# Nanobody variants against cytochrome c-type biogenesis protein CcmE

Target, CcmE from Myxococcota (possibly one domain of it): MVLAAVAFLVFSSPDEGVLEYVYVDKVVASPDDYGEREFKVHGNVVEDSLRQDEAGDYHFVIEYKGKRLKVVYTDLLPDTFMEGGEVVMTGRLKDGDTLHSKEMTAKCPSKYEEEPGAPAKQS

Starting nanobody, numbered sequentially along the chain: QLQLVESGGGLVQAGGSMRLSCAASGFTPNPVMGWHRQAPGKQRELVAKINLRFTKYDDSVKGRFTISRDNTKNTVYLQMNSLKVEDTAVYYCAADDLSADGEETYWGQGTQVTVSS

A model of the two together, with the target as the first chain:
């Protein structure tokens, strides 16, 4: 199980159009460095930030180390998506401050072997 | 063994409403389901899709159509409001095989929706 998950991450990174992979705080610190290209960004979904607009697109906020990035997501969210959950978004910045994305991985809390309140593990 | 049974459809005046239904059987739990349509002379296009929690709509129907799911009946619905003549098409129920990444789609037989002015 764990080896299979790691293999998927490694296998999907090489040679398939190498996309830069960063955390939210780096994107927010230097948004101009990403302005016209697609990249992957890792963060956690902010609680109570999810909404669906009248066009049916999803809006939410992702964060890392206290920095926040707005997201507009234009495809079907996966059933594993949850506020507070860990995601890796693929997309590009528009208007310098909003990630537009149609692709993500919503990570289950792996290593969630115990009840809530148990020692949480690192990302 | 895998079956998608569509119902609804027919003739409706512009500005009217119509509800399509699709009952699924034989699929593994929680397939992604949805509706596509094909107008004469055009390619089949996505209308809406739904999983257990979330939806997606094509831009041409946003705000007018609503997809929903009844978990107790394994049935998805498409509520179509404010219908326009350009909504005229054969509407197909679709479901994805859980072993595929969304490219292995199972289709219903289709139901005609005709919107008259």
């Amino acid at each position: 199980m764990v080896l299979a998950a790691v293999a998927f991450l490694v296998f999907s990174s090489p040679d398939e159009g190498v996309l830069e992979y960063v955390y939210v705080d780096k994107v927010v610190a230097s948004p101009d460095d990403y302005g016209e290209r697609e990249f992957k960004v890792h963060g956690n979904v902010v609680e109570d930030s999810l909404r669906q607009d009248e066009a049916g697109d999803y809006h939410f906020v992702i964060e890392y180390k206290g920095k926040r990035l707005k997201v507009v997501y234009t495809d079907l969210l996966p059933d594993t998506f949850m506020e507070g959950g860990e995601v890796v978004m693929t997309g590009r910045l528009k208007d310098g401050d909003t990630l537009h994305s149609k692709e993500m991985t919503a990570k289950c809390p792996s290593k969630y072997e115990e009840e809530p309140g148990a020692p949480a593990k690192q990302s | 063994q895998l079956q998608l049974v569509e119902s609804g459809g027919g003739l409706v005046q512009a500005g009217g409403s119509m509800r399509l239904s699709c009952a699924a059987s034989g699929f593994t739990p929680n397939p992604v389901m949805g509706w596509h349509r094909q107008a004469p002379g055009k390619q089949r296009e996505l209308v809406a899709k739904i999983n257990l929690r979330f939806t997606k709509y094509d831009d041409s129907v946003k705000g007018r159509f609503t997809i929903s799911r009844d978990n107790t009946k394994n049935t998805v619905y498409l509520q179509m409001n404010s219908l326009k003549v350009e909504d005229t098409a054969v509407y197909y129920c679709a479901a994805d095989d859980l072993s595929a990444d969304g490219e292995e789609t199972y289709w219903g037989q289709g139901t005609q929706v005709t919107v008259s002015s």

Nothing here is measured in the laboratory: all structures and outcomes are computed predictions.

## Round 1: K to D at position 49

If the starting binder, the first template, takes on K to D at position 49, its engagement with the target will likely be severely impaired. K49, in CDR2, forms a salt bridge with target D75 and rests against target L76. With aspartate, no reliable complex emerges, plausibly because the short, acidic side chain cannot replace either interaction.

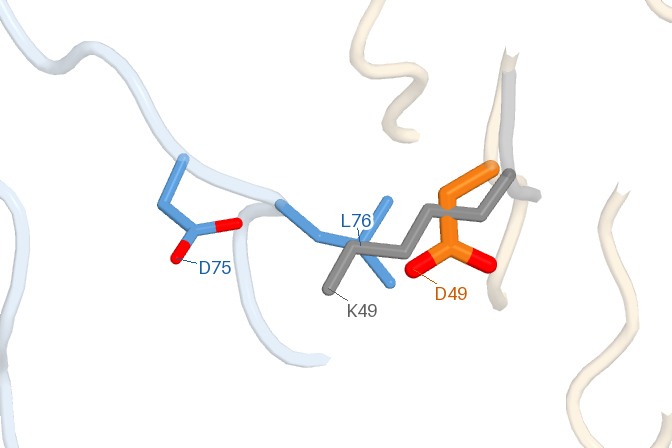
K to D at position 49, overlaid on the template pose, with the old side chain gray, the new one orange, and target D75 and L76 blue. Each close-up shows one of several predicted models, with close polar atoms joined by dashes; a bond that most other predictions lack is treated as absent in the text.

## Round 2: A to D at position 100

For A to D at position 100, the binding outlook is likely positive. Neither residue at this CDR3 position keeps steady contact with the target, and binder V32 loses its packing against target L76, so the contacts do not explain the gain. This variant becomes the template.

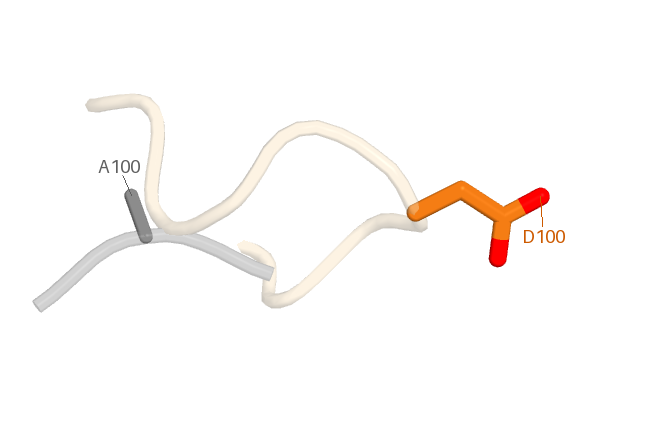
A to D at position 100, with the old binder overlaid on the new pose and no target residue close enough to draw.

## Round 3: K to L at position 49

The binder is changed from K to L at position 49, and the predicted outcome for binding is a steep decline. In this template K49 lies against target L76, whereas the leucine variant cannot be placed with confidence. Hydrophobicity alone seems insufficient here; lysine's reach or charge may matter.

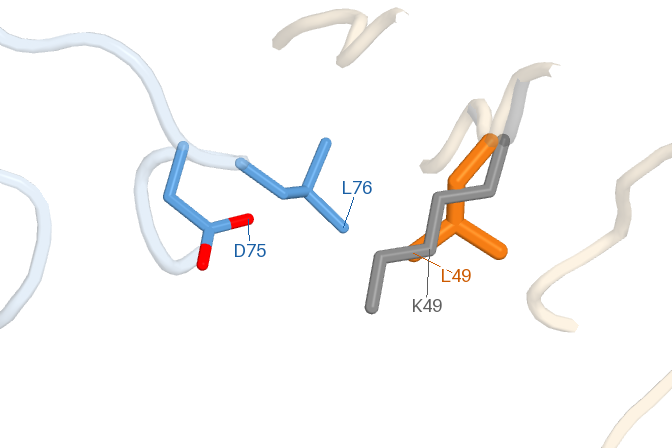
K to L at position 49, overlaid on the template pose beside target D75 and L76.

## Round 4: P to F at position 29

Given P to F at position 29, the binder will likely bind the target better. This CDR1 position has no persistent target contact before or after the mutation. Replacing a rigid proline might alter the loop's shape, but the contacts offer no explanation. F29 joins D100 in the template.

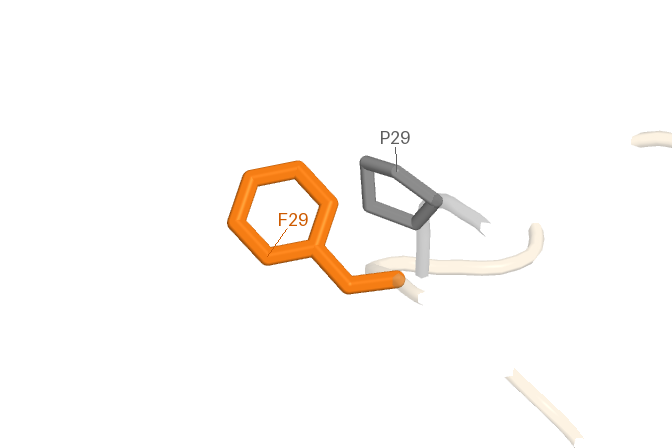
P to F at position 29, with the old binder overlaid on the new pose and no target residue near enough to show.

## Round 5: R to V at position 53

With R to V at position 53, engagement will likely be greatly weakened. R53, in CDR2, hydrogen-bonds to target D79 through its own backbone, and to the backbone of target D79 and F81 through its side chain. The variant has no dependable binding mode, perhaps because valine's side chain cannot donate hydrogen bonds.

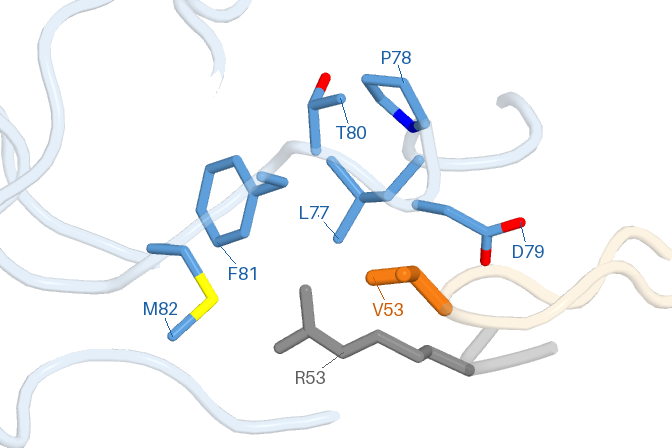
R to V at position 53, overlaid on the template pose beside target L77 through M82.

## Round 6: N to I at position 51

The predicted binding outlook for N to I at position 51 is strongly negative. N51, in CDR2, nestles against target L76 and D79 and hydrogen-bonds to the backbone of target L77. The variant docks differently, with I51 against target L50 and R51, suggesting that the amide helps hold the binder at its original site.

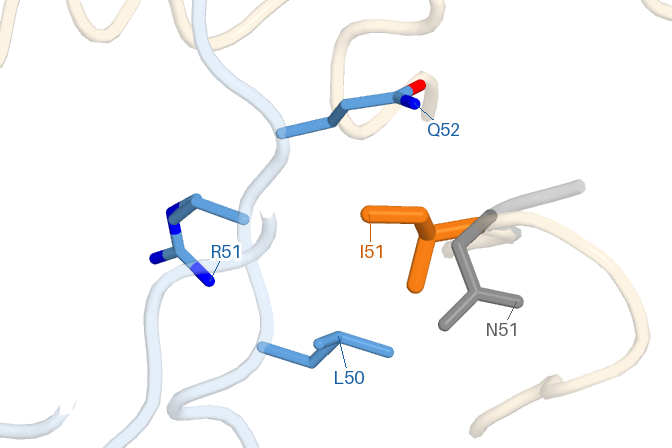
N to I at position 51, with the old binder overlaid on the new pose beside target L50, R51 and Q52.

## Round 7: T to K at position 55

Changing T to K at position 55 brings a large decline in predicted binding. T55, in CDR2, makes side-chain hydrogen bonds to target Q52 and Y58, and a backbone bond to that tyrosine. K55 keeps only the backbone bond. The binder also shifts: its K56 leaves target L76, and its K62 loses a salt bridge with target D57. A compact, hydroxyl-bearing residue appears to suit these target strands better than a long, charged one.

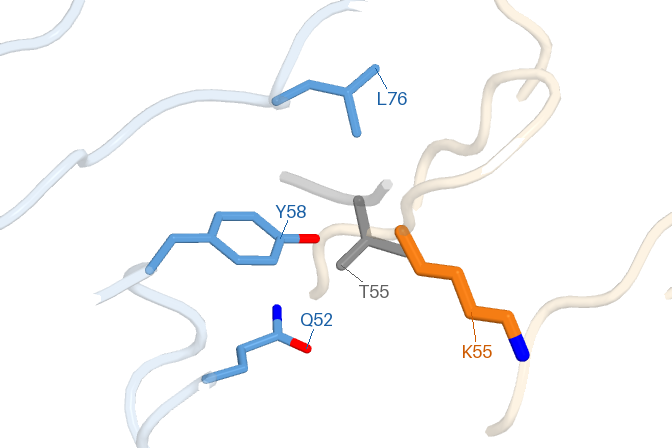
T to K at position 55, with target Q52, Y58 and L76.

## Round 8: F to M at position 54

If the binder is given F to M at position 54, it will likely bind much worse. F54, in CDR2, sits against target Y58, L77, P78 and F81, a largely hydrophobic patch. Methionine yields no convincing complex. Although nonpolar, its flexible chain probably cannot reproduce the broad, flat surface of the ring.

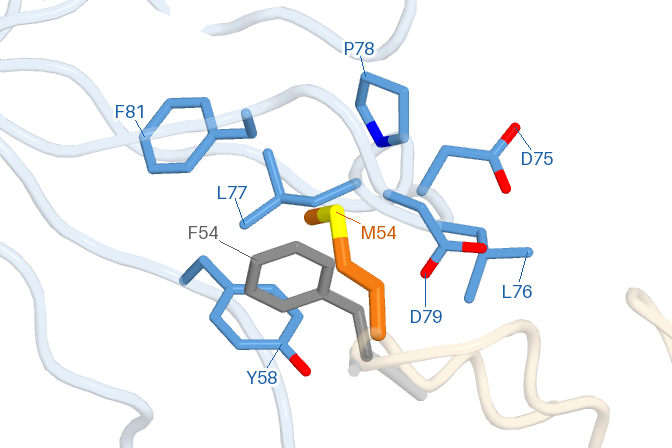
F to M at position 54, overlaid on the template pose among target residues including Y58, L77, P78 and F81.

## Round 9: R to K at position 53

If the binder takes on R to K at position 53, its engagement will likely be impaired. K53 retains arginine's hydrogen bonding to target D79 and F81 and adds packing against that aspartate, so the contacts do not account for the decline. Arginine's planar guanidinium may simply meet the target backbone with better geometry than lysine's amine.

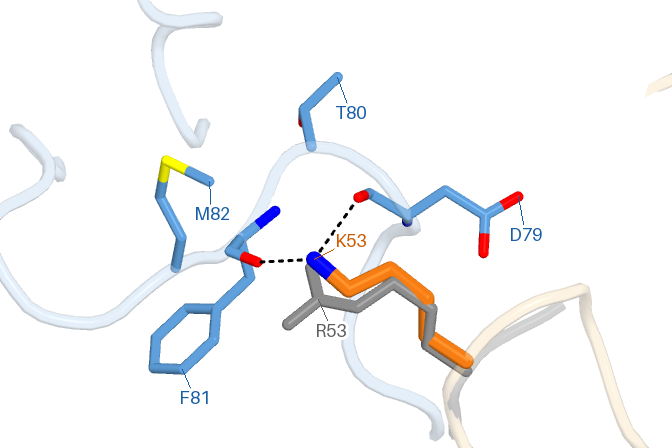
R to K at position 53, with target D79, T80, F81 and M82.

## Round 10: F to L at position 54

For F to L at position 54, the expected binding outlook is sharply negative. Where the template lays F54 against target Y58, L77, P78 and F81, the variant's placement is uncertain. Taken with methionine, leucine suggests that this patch calls for aromatic size and shape as well as hydrophobicity.

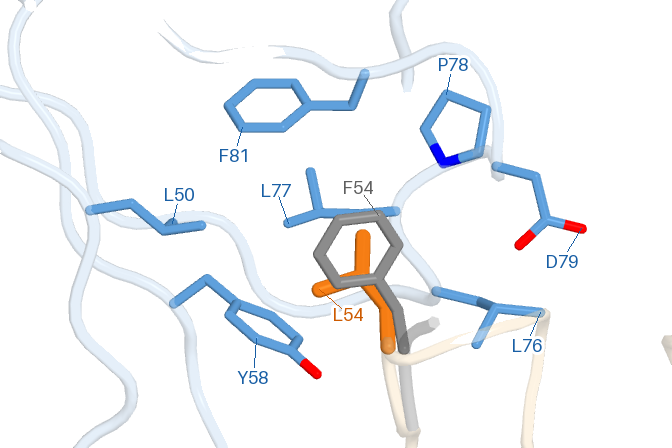
F to L at position 54, overlaid on the template pose among target residues including Y58, L77, P78 and F81.

## Round 11: L to R at position 52

The binder is changed from L to R at position 52, and predicted binding is essentially unchanged. Both residues at this CDR2 position touch target D79 and hydrogen-bond to it through their backbone, which may explain the tolerance. Arginine forms no salt bridge with that aspartate, and the template keeps L52.

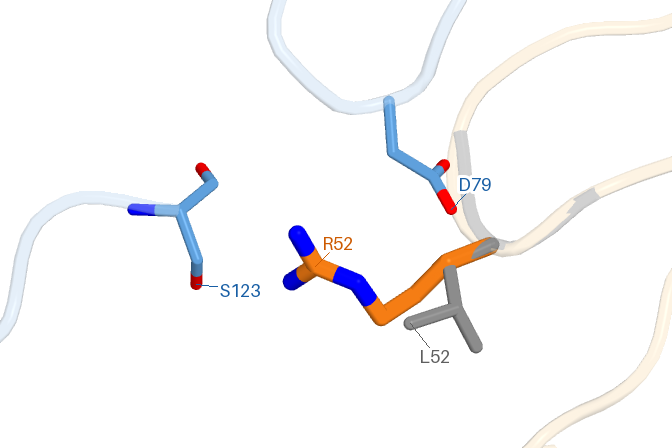
L to R at position 52, with target D79 and S123.

## Round 12: N to F at position 51

Given N to F at position 51, the binder will likely bind far less well. N51 fits against target L76 and D79 while bonding to the backbone of target L77, but F51 leaves no well-defined complex. The ring cannot supply that hydrogen bond and may also crowd the target loop.

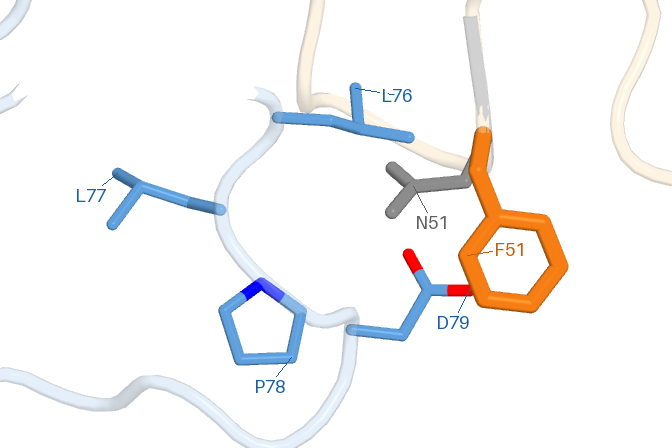
N to F at position 51, overlaid on the template pose beside target L76 through D79.

## Round 13: R to L at position 53

With R to L at position 53, engagement will likely be heavily impaired. Leucine cannot reproduce the side-chain bonds from R53 to the backbone of target D79 and F81, and no trustworthy docking results. Both nonpolar replacements cost more than lysine, pointing to a need for a long, positively charged hydrogen-bond donor.

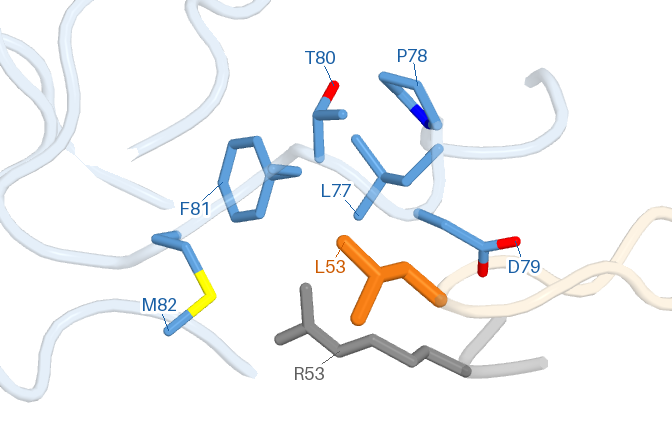
R to L at position 53, overlaid on the template pose beside target L77 through M82.

## Round 14: N to Y at position 51

The modelled binding outlook for N to Y at position 51 is very poor. The contacts of N51 with target L76, L77 and D79 give way to an unresolved binding mode. Tyrosine can form hydrogen bonds, but its hydroxyl sits beyond a bulky ring, probably too far out to replace the amide.

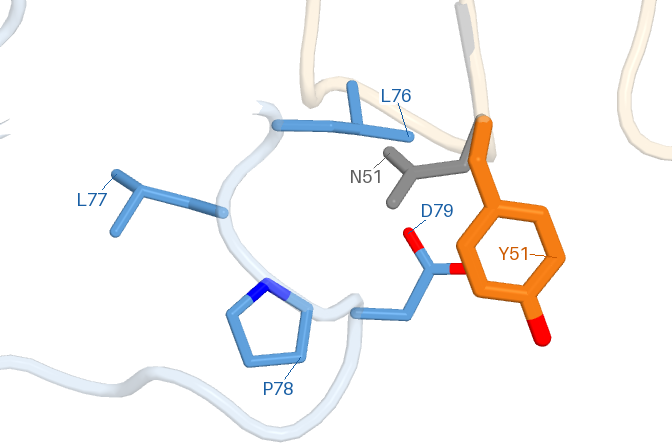
N to Y at position 51, overlaid on the template pose beside target L76 through D79.

## Round 15: Y to P at position 57

Changing Y to P at position 57 brings an improvement in predicted binding. Binder Y57, in CDR2, only grazes target Q52, A55 and G56, whereas P57 settles against target G56. Binder T55 gains a backbone hydrogen bond to target Q52 while losing its side-chain bond to target Y58. Binder K56 gains packing against target G56 and a salt bridge with target D57. Proline's restricted backbone may position these neighbours more favorably. P57 enters the template.

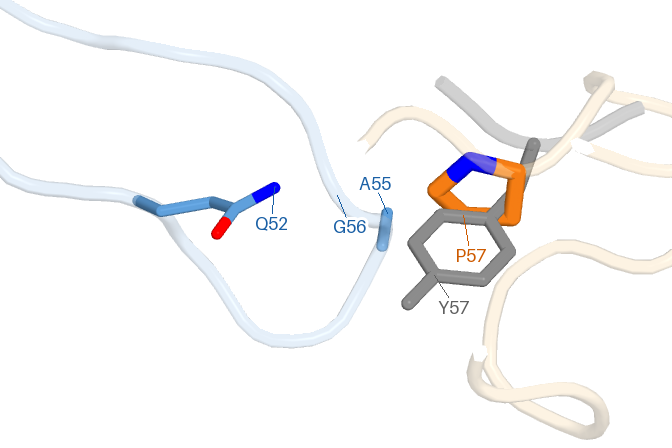
Y to P at position 57, with target Q52, A55 and G56.

## Round 16: K to V at position 56

If the binder is given K to V at position 56, it will likely bind much worse. K56, in CDR2, lies against target G56, T74, D75 and L76 and pairs its charge with target D57. The variant cannot be docked reliably, presumably because valine lacks both the length and the charge.

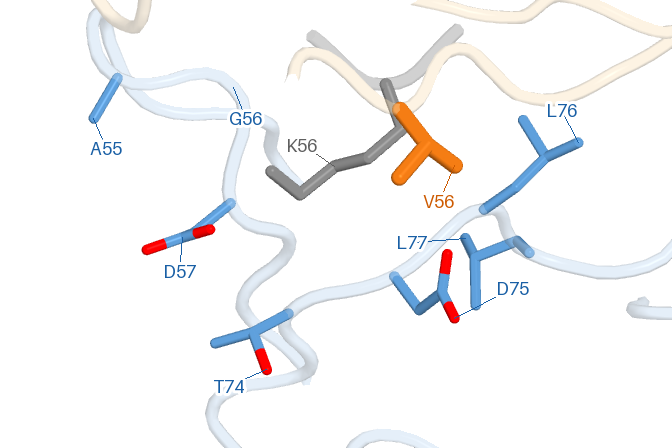
K to V at position 56, overlaid on the template pose among target residues including G56, D57, T74, D75 and L76.

## Round 17: N to L at position 51

If the binder takes on N to L at position 51, its engagement will likely be severely impaired. Here N51 touches target L76 and D79 and hydrogen-bonds to target D79 and the L77 backbone. Leucine is similar in size yet gives no credible complex, suggesting that the amide's polarity matters as well as its fit.

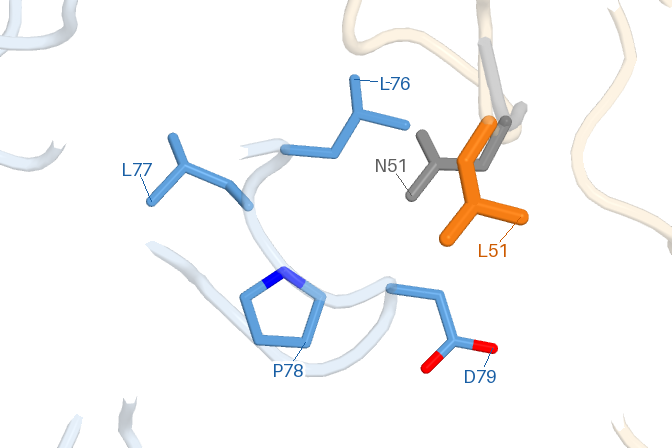
N to L at position 51, with target L76 through D79.

## The combined mutations

The best design carries P to F at position 29, Y to P at position 57 and A to D at position 100. It is predicted to bind far better than the starting nanobody, with a confidently modelled interface.

Final sequence: QLQLVESGGGLVQAGGSMRLSCAASGFTFNPVMGWHRQAPGKQRELVAKINLRFTKPDDSVKGRFTISRDNTKNTVYLQMNSLKVEDTAVYYCAADDLSDDGEETYWGQGTQVTVSS

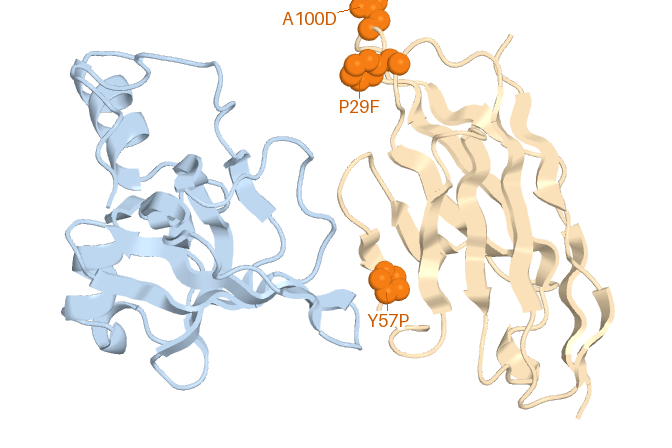
The whole final complex, with the target pale blue, the binder pale orange and the side chains that differ from the start as orange spheres.

## What the predictions favor

The predictions favor a binder whose CDR2 spans the target's T74 to F81 loop and the strand residues Q52 and G56 to Y58. Facing the loop, the binder does best with lysine at 49 near target D75 and L76, a small amide at 51, and arginine at 53 to reach the target backbone. An aromatic ring at 54 covers the hydrophobic patch. Toward the strands, the preferred binder residues are a compact threonine at 55, a long, positive lysine at 56 and proline at 57.

Binder position 52 accepts either leucine or arginine, while F29 and D100 help without steady target contact. The mutations to avoid are those that put nonpolar side chains at 49, 51, 53 or 56, an acid at 49, a ring at 51, an aliphatic chain at 54 or lysine at 55. Even the conservative change from R to K at position 53 is predicted to weaken binding.